Nanobody changes at a glutathione transferase interface

A helical phenylalanine of the target, glutathione transferase, lay where two loops of the starting nanobody met, each touching its ring with a leucine. Treat every binding effect here as a prediction, since the structures and outcomes were computed rather than measured.

Target sequence: MLTVHHLNNSRSQRVLWLLEELGVPYEIARYQRQPDMRAPKELRAIHPLGKSPVITDNGNTIAESGAIIEYLIATYGNGRLIPPPNTPERLRFTYWLHYAEGSAMQPLLLKLLFTLMPKRAPALLRPLVRKVSNQALTALVNPQLKQHMDYWEGELAKSEWFAGNEFTAADIQMSFPLEAAQARGGLEQGHPRAMAFLERIHARPAYARALEKGGPYQVGR

Starting nanobody: EVQLVESGGGLVQAGGSLRLSCAASGSDLSFSDTRWYRQAPGKQRELVASILLGGITVYVDSVKGRFTISRDNAENTLYLQMNSLKPEDTAVYYCWDELALLDGINYWGQGTQVTVSS

In silico complex, binder last:
């Protein structure tokens, strides 16, 4: 039985969304943090790192969003949500599948870090920490993030979806970095095609179903 | 250190409205999945509403159309507008924050009491 080990967060929603696009039966094992931090220990019994997303299926435990997507497409996809082999679109699909976590997320994580550093600094040191953090944001992080966002915009000018003219699981994978860039990366400024991409994916019925199934019903603890 | 401080609870008659606030310090709610939960006496804590990293909102069926979750990124504050309140909405309301880009890091508020009289 295919089980999604879900922490009710944006990172694991992509897996639920993929399963709804495929129409695959699955169960959701839900984990919540309690004051005693118990959920991470229970999830570590599934996978030692205790991180999401993680699935179990046919006696296998599979982590990493890219690996999970590849497994589900190969096992249950029947040629859907992936370009045909030996096409330029298939190479682009593979590229975006790896690019999302390997390249897009780096400047976003750095932006989070330097945004939080002054908020966590002792009051006496806060002005100094803010100056250092703002310099890193201005000189290093924001230019790289803008470069990535401009790149997304340019690629979406070439085709409606990241791998080509058909929606694929690469678009599911890219949804998270684009959503993070929308939230605090400045995506709205100068990137109308990337913003339209987010509107299209959020309007998909499978996306809504994944939110309902992954969302608010039964949070045990 | 991260702190989430709820306010705006109180006693209200059925049909009335309340606006709950959750002020965050040490976190940045714009990088977060944020939620309101509630816990009635003798019951388990249940989810009420969520606002995800990308701004998508989700509500439980019992509050759809009556409650609105929102977030003010400039003030680093999460809100819950509660309209058409019913006695069954009586509970302690908690805000919850998880940094969406960092695995497993989340925080709870201390809660604010909402009491809806008949």
């Amino acid at each position: 039985m295919l089980t999604v080990h879900h922490l009710n967060n944006s990172r694991s929603q992509r897996v639920l969304w993929l399963l709804e696009e495929l129409g695959v039966p699955y169960e959701i094992a839900r984990y919540q943090r309690q004051p005693d931090m118990r959920a991470p220990k229970e999830l570590r019994a599934i996978h030692p790192l205790g991180k999401s997303p993680v699935i179990t299926d046919n006696g296998n435990t599979i982590a990493e969003s890219g690996a999970i997507i590849e497994y589900l497409i190969a096992t249950y996809g029947n040629g859907r949500l992936i370009p045909p082999p030996n096409t330029p679109e298939r190479l682009r699909f593979t590229y975006w599948l790896h690019y999302a976590e390997g390249s897009a997320m780096q400047p976003l994580l750095l932006k989070l870090l330097f945004t939080l550093m002054p908020k966590r600094a002792p009051a006496l040191l806060r002005p100094l920490v803010r100056k250092v953090s703002n310099q890193a944001l201005t000189a290093l992080v924001n230019p790289q993030l803008k470069q990535h966002m401009d790149y997304w915009e340019g690629e979406l000018a070439k085709s409606e979806w990241f791998a080509g003219n058909e929606f694929t699981a690469a678009d599911i994978q890219m949804s998270f970095p684009l959503e993070a860039a929308q939230a605090r990366g400045g995506l709205e400024q100068g990137h109308p095609r990337a913003m339209a991409f987010l509107e299209r994916i959020h309007a998909r019925p499978a996306y809504a179903r994944a939110l309902e199934k992954g969302g608010p019903y039964q949070v045990g603890r | 250190e991260v702190q989430l401080v709820e306010s705006g609870g109180g006693l209200v008659q059925a049909g009335g409205s309340l606006r709950l606030s959750c002020a965050a310090s040490g976190s940045d709610l714009s990088f977060s999945d944020t939620r309101w939960y509630r816990q009635a006496p003798g019951k388990q804590r249940e989810l009420v509403a969520s606002i995800l990293l990308g701004g998508i909102t989700v509500y439980v069926d019992s509050v759809k159309g009556r409650f609105t979750i929102s977030r003010d990124n400039a003030e680093n504050t999460l809100y819950l507008q509660m309209n058409s309140l019913k006695p069954e909405d009586t509970a302690v309301y908690y805000c919850w924050d998880e940094l969406a880009l960092l695995d497993g890091i989340n925080y709870w508020g201390q809660g604010t009491q909402v009491t809806v009289s008949s």

Numbering runs sequentially along each chain, with no antibody scheme. The ring belonged to target Phe176, and the binder's leucines were Leu53 in CDR2 and Leu101 in CDR3. Nearby, CDR1 lay along target Lys111, Leu112 and Thr115 and reached Arg120 and Arg184, while the framework touched Pro216 and Tyr217 in the target's tail. Each mutant was made from the current lead, initially this nanobody, and compared with it.

1. Modeling suggested that, on changing aspartate 33 to leucine and arginine 35 to lysine in CDR1 and isoleucine 56 to phenylalanine in CDR2, the binder lost affinity. Leucine could not make the aspartate's hydrogen bonds to target Ser10, and lysine dropped the arginine's bond to the target Asn8 backbone. The phenylalanine kept target His202 but left Leu211. Any of these losses may have counted, and the starting design remained the lead.

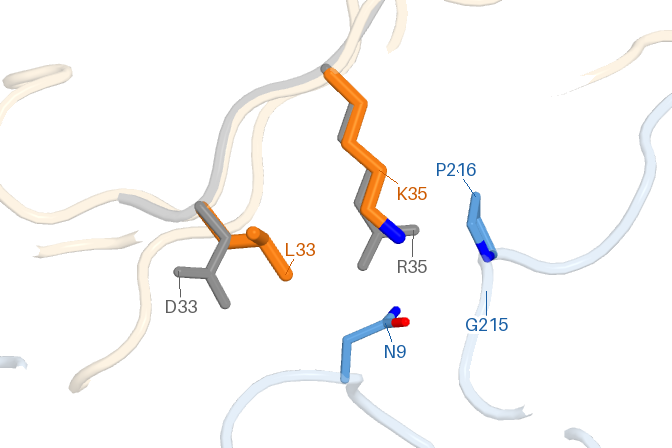
Arginine 35 to lysine and aspartate 33 to leucine near target Asn9, Gly215 and Pro216, with the old binder laid onto the new pose, old side chains gray, new ones orange and target residues blue. Throughout, dashed lines are the polar contacts of just the one model drawn; some don't hold up in repeat predictions, and the text doesn't count them.

2. By the model's reckoning, the mutant with serine 30 to alanine, glycine 54 to serine and glycine 104 to serine, one change per CDR, was a stronger binder than the current lead. Alanine gave up a hydrogen bond to target Arg184 but still rested against it. The binder's Ser54 settled on target Glu179, which glycine had only grazed, while its Ser104 stayed marginal. Replacing glycines may also have steadied the loops. All three changes were kept.

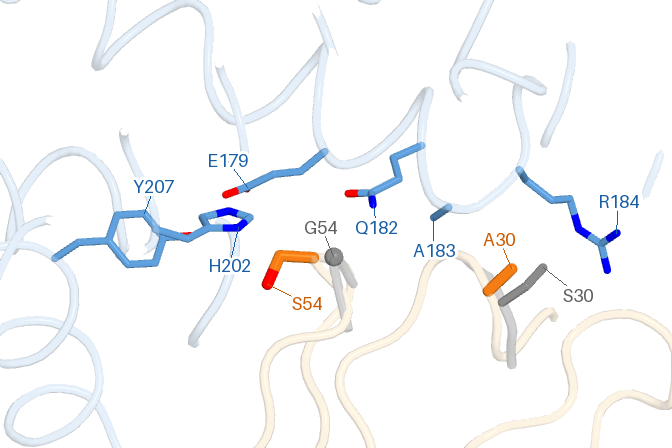
Glycine 54 to serine and serine 30 to alanine, with target Glu179, Gln182 and Arg184.

3. With leucine 99 to proline and leucine 101 to isoleucine, both in CDR3, the binder was predicted to outperform the current lead. Isoleucine held on to target Met105, Leu112 and Phe176 and added Leu109. Proline lost the leucine's contact with target Leu112, and the binder's Ala100 lost a backbone hydrogen bond to target Arg11. The contacts hardly explained the gain, though proline may have stiffened the loop usefully. This mutant became the lead.

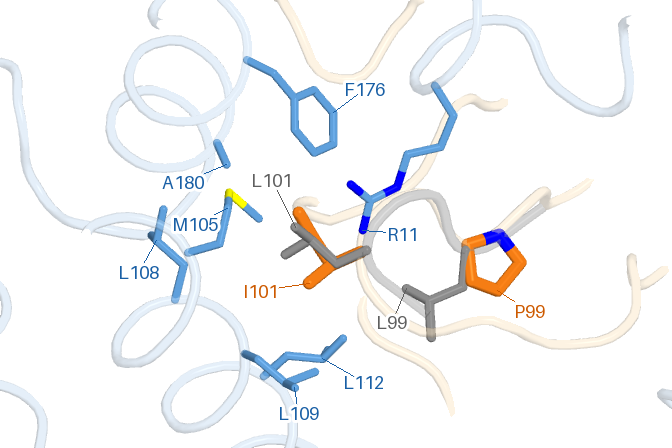
Leucine 101 to isoleucine and leucine 99 to proline, with target Met105, Leu109, Leu112 and Phe176.

4. For isoleucine 101 to leucine with isoleucine 105 to lysine, both in CDR3, computed binding held about steady. Leucine occupied the same hydrophobic patch, trading target Leu109 for Leu108, and the binder's Leu102 picked up target Leu112. Lysine only brushed the target loop around Pro35 and Met37, where isoleucine had sat snugly. Gains and losses perhaps canceled, and the lead was unchanged.

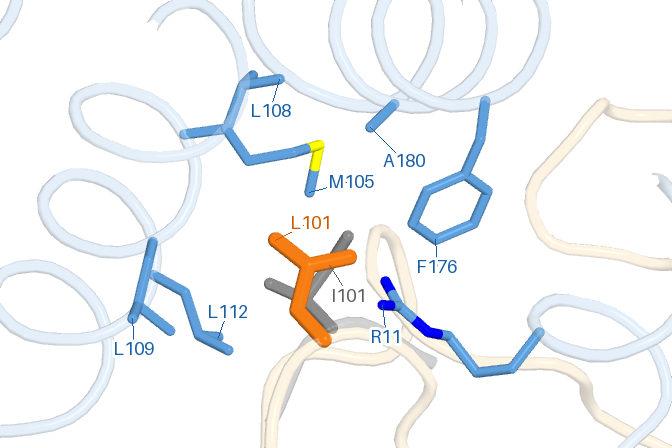
Isoleucine 101 to leucine among target Met105, Leu108, Leu109, Leu112 and Phe176.

5. Modeling suggested that isoleucine 101 to leucine, paired with asparagine 106 to aspartate in CDR3, cost affinity. The leucine sat as in mutant 4, and aspartate, like asparagine, scarcely reached target Arg33. The binder's Asp103 gained a salt bridge to target Lys51, but its framework Asn73 lost a hydrogen bond to the target Ala183 backbone. A new charge without a firm partner may have been a liability. The pair was dropped.

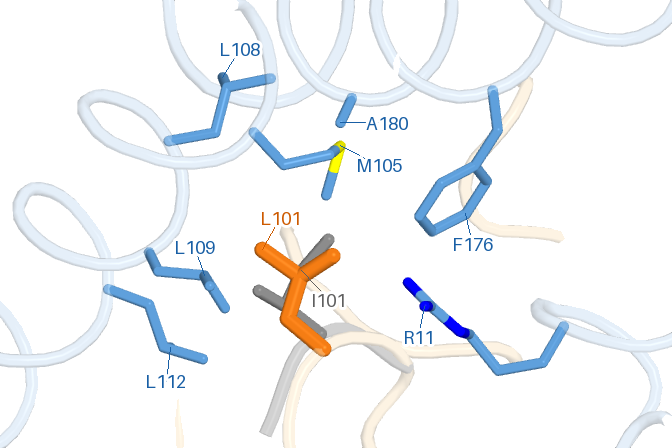
Isoleucine 101 to leucine, with target Met105, Leu108, Leu112 and Phe176.

6. The model rated threonine 34 to asparagine in CDR1, combined with isoleucine 101 to leucine and asparagine 106 to aspartate, a weaker binder than the current lead. Neither residue at position 34 made steady contact, so any effect there was probably indirect. The leucine now held only target Leu108 and Leu112, away from Met105 and Phe176, and the aspartate merely skimmed target Gln32. Nothing was kept.

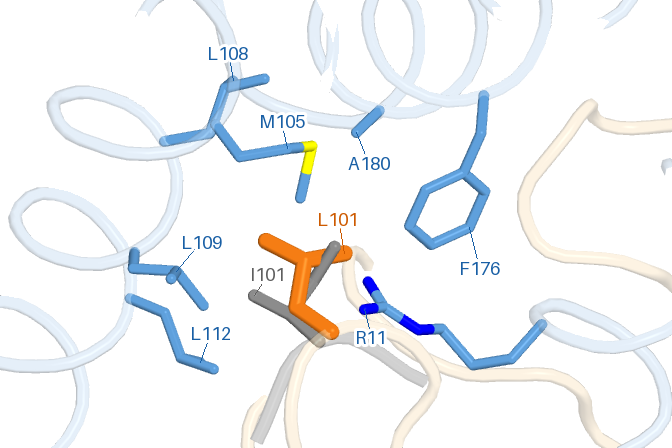
Isoleucine 101 to leucine, with target Leu108, Leu112, Met105 and Phe176.

7. With serine 27 to tyrosine in CDR1, and glutamate 98 to leucine and isoleucine 101 to threonine in CDR3, the binder was predicted to fall far below the current lead. It could not be placed reliably, so its contacts were unknown. Serine had lain lightly by target Leu116 and Lys119, glutamate against Asn8, and isoleucine in the hydrophobic patch. A smaller, polar threonine plausibly suited that patch badly, but the three changes could not be separated, and all were discarded.

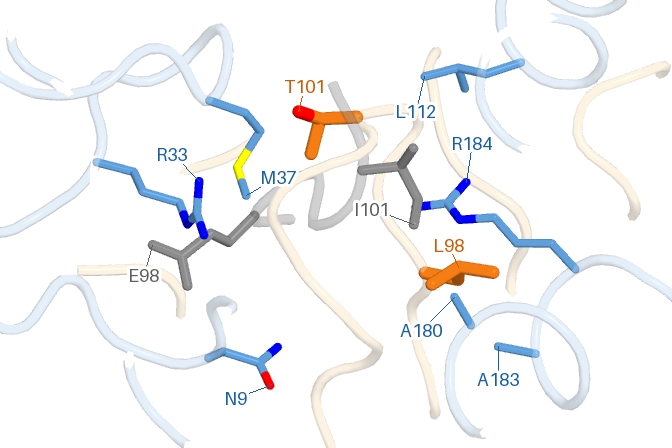
Isoleucine 101 to threonine and glutamate 98 to leucine, with target Asn9, Arg33, Leu112 and Arg184.

8. For arginine 35 to glycine, isoleucine 101 to leucine and isoleucine 105 to lysine, computed binding improved. Mutant 4 differed only in keeping the arginine, so glycine made the difference in this background. It touched nothing steadily, but target Pro216, previously against the arginine, now met the binder's Leu52. Removing a long, charged side chain probably let the surfaces settle together. The new leucine covered target Met105, Leu108, Leu109, Leu112 and Phe176, and the lysine hydrogen-bonded to the target Pro35 backbone. This became the lead.

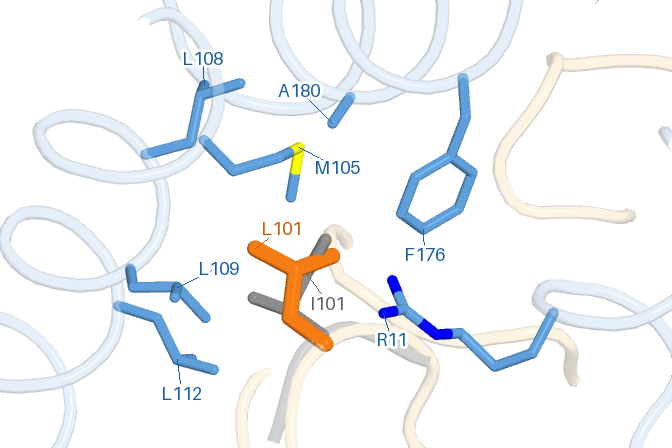
Isoleucine 101 to leucine, with target Met105, Leu108, Leu109, Leu112 and Phe176.

9. Modeling suggested that, with glycine 26 to tyrosine in CDR1 and asparagine 106 to aspartate, the binder gained affinity. Tyrosine preserved the backbone hydrogen bond to target Arg120 and added side-chain contact, a natural pairing of aromatic ring and arginine. Unlike in mutants 5 and 6, the aspartate formed a salt bridge with target Arg33, taking over from the binder's Asp103. The binder's Lys105 lost its hydrogen bond, while its Asn73 gained one to target Arg184. Both changes were carried forward.

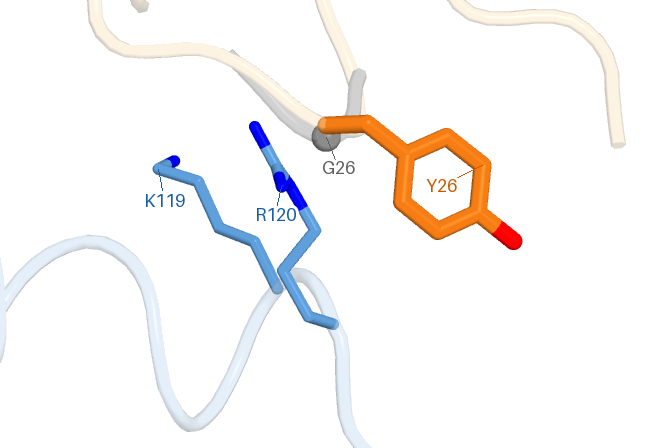
Glycine 26 to tyrosine beside target Lys119 and Arg120.

10. By the model's reckoning, aspartate 28 to glutamate with phenylalanine 31 to tryptophan, both in CDR1, made a weaker binder. The longer acid moved its salt bridge from target Arg184 to Lys119, and the binder's Asn73 also let go of that arginine. Tryptophan touched the same target residues as phenylalanine: Leu108, Lys111, Leu112 and Arg184. The extra bulk found no new partner and may have loosened the hold on the arginine. The lead stood.

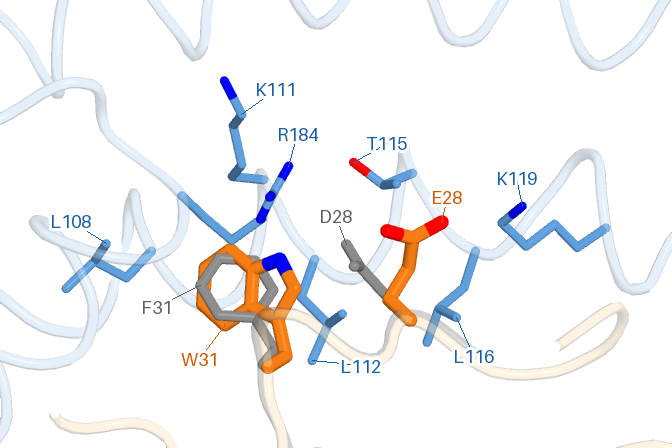
Phenylalanine 31 to tryptophan and aspartate 28 to glutamate, with target Leu112, Lys119 and Arg184.

11. With glutamate 98 to arginine, serine 104 to glutamate and aspartate 106 to glutamine, all in CDR3, the binder was predicted to underperform the current lead. The new arginine hydrogen-bonded to the target Asn8 backbone and the new glutamate paired with target Arg120, but neutral glutamine forfeited the Arg33 salt bridge. The binder's framework Arg45 and Leu47 also lost their backbone bonds to target Gly220 and Gln218. These losses apparently outweighed the gains, and the changes were dropped.

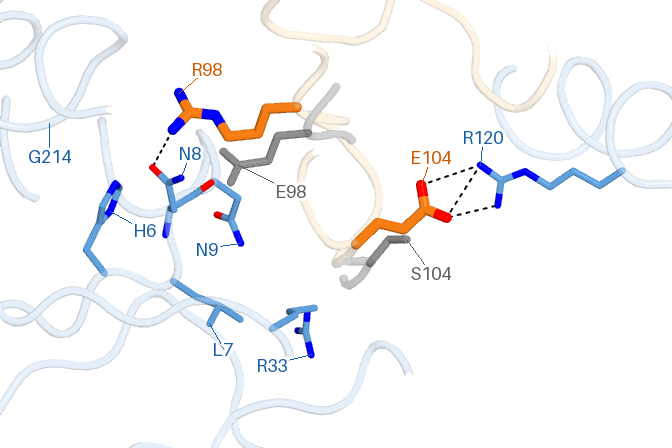
Glutamate 98 to arginine and serine 104 to glutamate, with target Asn8, Asn9, Arg33 and Arg120.

12. For leucine 53 to tryptophan in CDR2 with glutamate 98 to aspartate, computed binding deteriorated. Tryptophan kept the leucine's contacts with target Phe176, Glu179 and Ala180 and extended to Ser10, while the shorter acid left target Asn8 for a salt bridge with Arg33. The contacts did not explain the decline, though the large ring may have crowded the site. Neither change was kept.

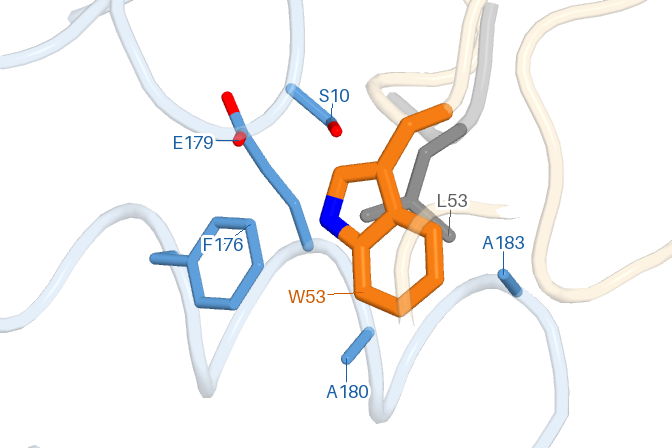
Leucine 53 to tryptophan, with target Ser10, Phe176, Glu179 and Ala180.

13. Modeling suggested that changing leucine 52 to phenylalanine and leucine 53 to phenylalanine in CDR2 lowered affinity. The first ring added target Gly215 to the leucine's Leu211 and Pro216, and the second added Ser10, as tryptophan had. However, the binder's Leu47 lost both its packing and its backbone bond with target Gln218. The bulkier loop may have displaced the target's tail. The lead kept its leucines.

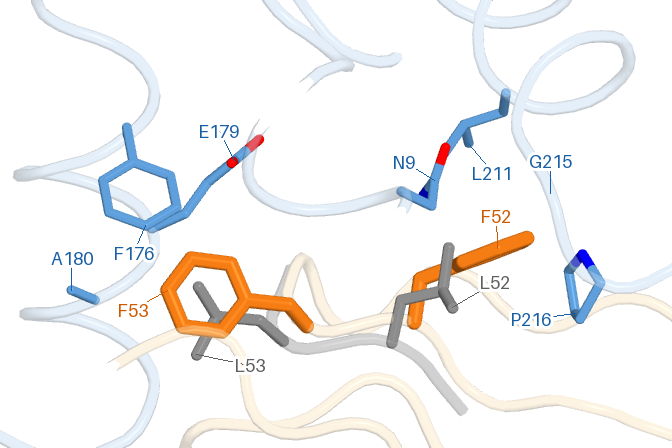
Leucine 52 to phenylalanine and leucine 53 to phenylalanine, with target Phe176, Leu211, Gly215 and Pro216.

14. The model judged the mutant with phenylalanine 31 to leucine, leucine 52 to tyrosine and serine 104 to methionine weaker than the current lead. The smaller residue at 31 lost target Leu108 and Lys111 while gaining Ala180, and tyrosine found no new partner. Position 104 now engaged target Arg33 and Met37, but the binder's framework lost contacts with target Val219 and Gly220. Thinner CDR1 packing and a looser tail may both have contributed. The mutant was set aside.

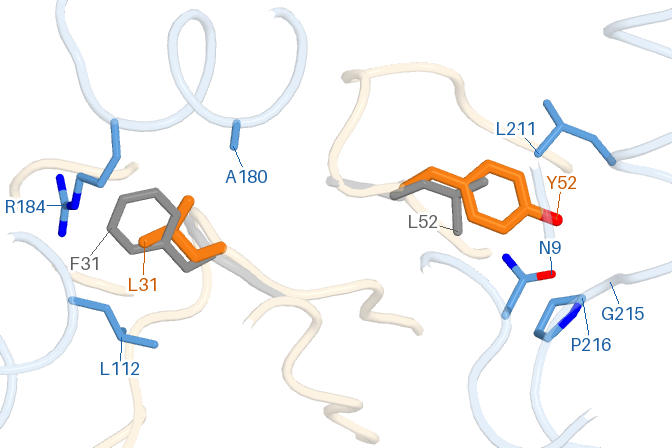
Phenylalanine 31 to leucine and leucine 52 to tyrosine, with target Leu112, Arg184, Leu211 and Pro216.

15. With serine 50 to tyrosine in CDR2 and leucine 101 to isoleucine, the binder was predicted to trail the current lead. Tyrosine pressed on target Pro216, which serine had only brushed, and the binder's Leu52 lost that contact. Isoleucine exchanged target Leu109 for Phe176. Since isoleucine had served in an earlier lead, crowding by tyrosine seemed the likelier cause, though it was not isolated. The lead was unchanged.

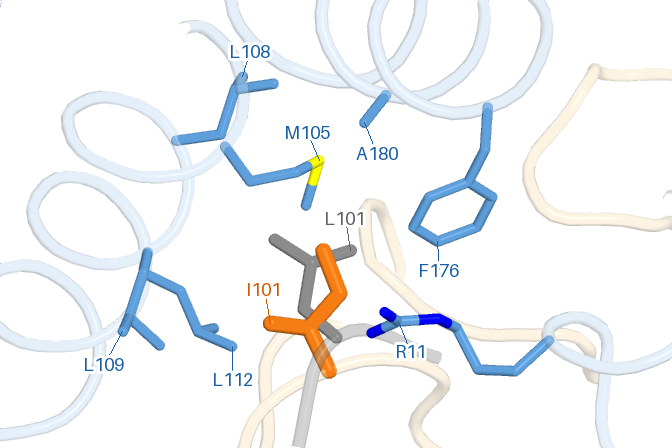
Leucine 101 to isoleucine, with target Met105, Leu109, Leu112 and Phe176.

16. For tyrosine 26 to glycine with serine 104 to glycine, computed binding declined. The backbone bond from position 26 to target Arg120 survived, but the side-chain packing went, and position 104 remained peripheral. The binder's Ala30 and Asn73 also released target Arg184. Two flexible glycines may have loosened the fit, and neither was kept.

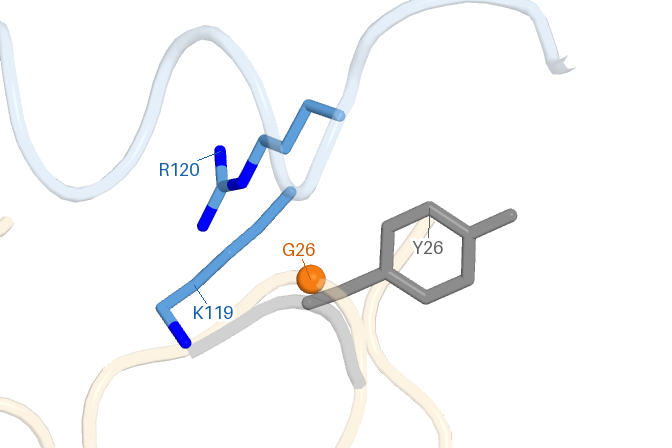
Tyrosine 26 to glycine beside target Lys119 and Arg120.

17. Modeling suggested that tyrosine 26 to glycine, with lysine 105 to isoleucine, reduced affinity. Isoleucine lay more closely than lysine along target Arg33, Gln34 and Pro35, but the packing on Arg120 vanished again, as did the framework's backbone bonds to target Gln218 and Gly220. With mutant 16, this pointed to a useful role for the tyrosine, although it was never changed alone. The lead stood.

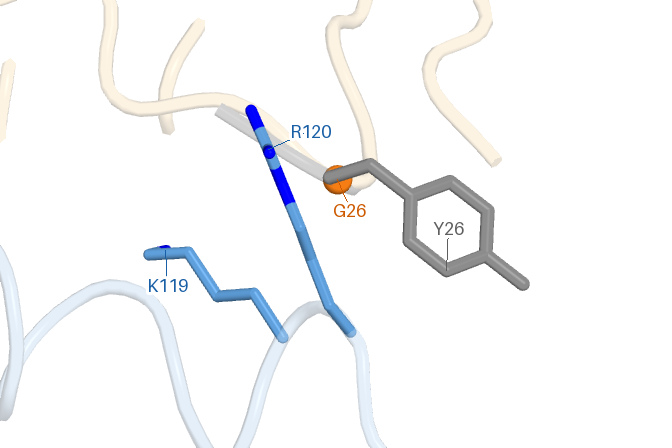
Tyrosine 26 to glycine, with target Arg120 and Lys119.

18. By the model's reckoning, serine 50 to aspartate with lysine 105 to glutamine gave a weaker binder than the current lead. Glutamine fitted more closely than lysine, against target Arg33, Pro35 and Met37. Aspartate put a charge against nonpolar target Pro216, while the binder's Leu52 lost that proline and its Leu47 lost target Gln218. As in mutant 15, a larger residue at 50 may have intruded. Both changes were dropped.

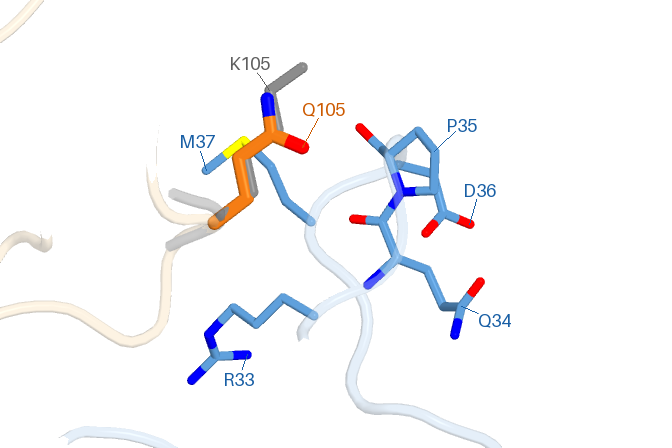
Lysine 105 to glutamine, with target Arg33, Pro35 and Met37.

Mutant 9 was the best overall, predicted to bind far better than the start, with a confidently modeled interface. It differed from the starting nanobody at Tyr26, Ala30, Gly35, Ser54, Pro99, Ser104, Lys105 and Asp106.

Final nanobody: EVQLVESGGGLVQAGGSLRLSCAASYSDLAFSDTGWYRQAPGKQRELVASILLSGITVYVDSVKGRFTISRDNAENTLYLQMNSLKPEDTAVYYCWDEPALLDSKDYWGQGTQVTVSS

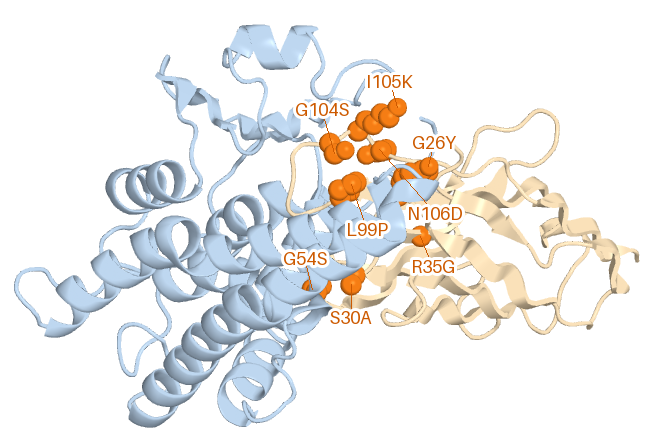
The whole final complex, with the target pale blue, the binder pale orange and side chains that differ from the start as orange spheres.

The predictions favored a binder with medium-sized aliphatic side chains on this target's hydrophobic surfaces: leucines at 101 and 102 for the helix bearing Leu109 and Leu112, leucine at 53 for Phe176, and leucine at 52 and isoleucine at 56 around Leu211. Isoleucine also served at 101. Phenylalanine at binder position 31 fitted between target Leu108, Lys111, Leu112 and Arg184.

Around that core, the models favored partners for the target's arginines: an aromatic residue at 26 for Arg120, aspartate at 28 for Arg184, and aspartate at 106 provided it could reach Arg33. They also favored room for the target's tail, with glycine at 35, a small serine at 50, and framework residues 45 and 47 bonding backbone to backbone with target Gly220 and Gln218.

What to avoid was less certain, because changes came in groups. Mutants with aromatic rings at binder positions 50, 52 or 53, a charge at 50, a different size at 31 or a polar residue at 101 all had weaker predicted binding. So did those that gained contacts elsewhere while losing backbone bonds to the target's tail.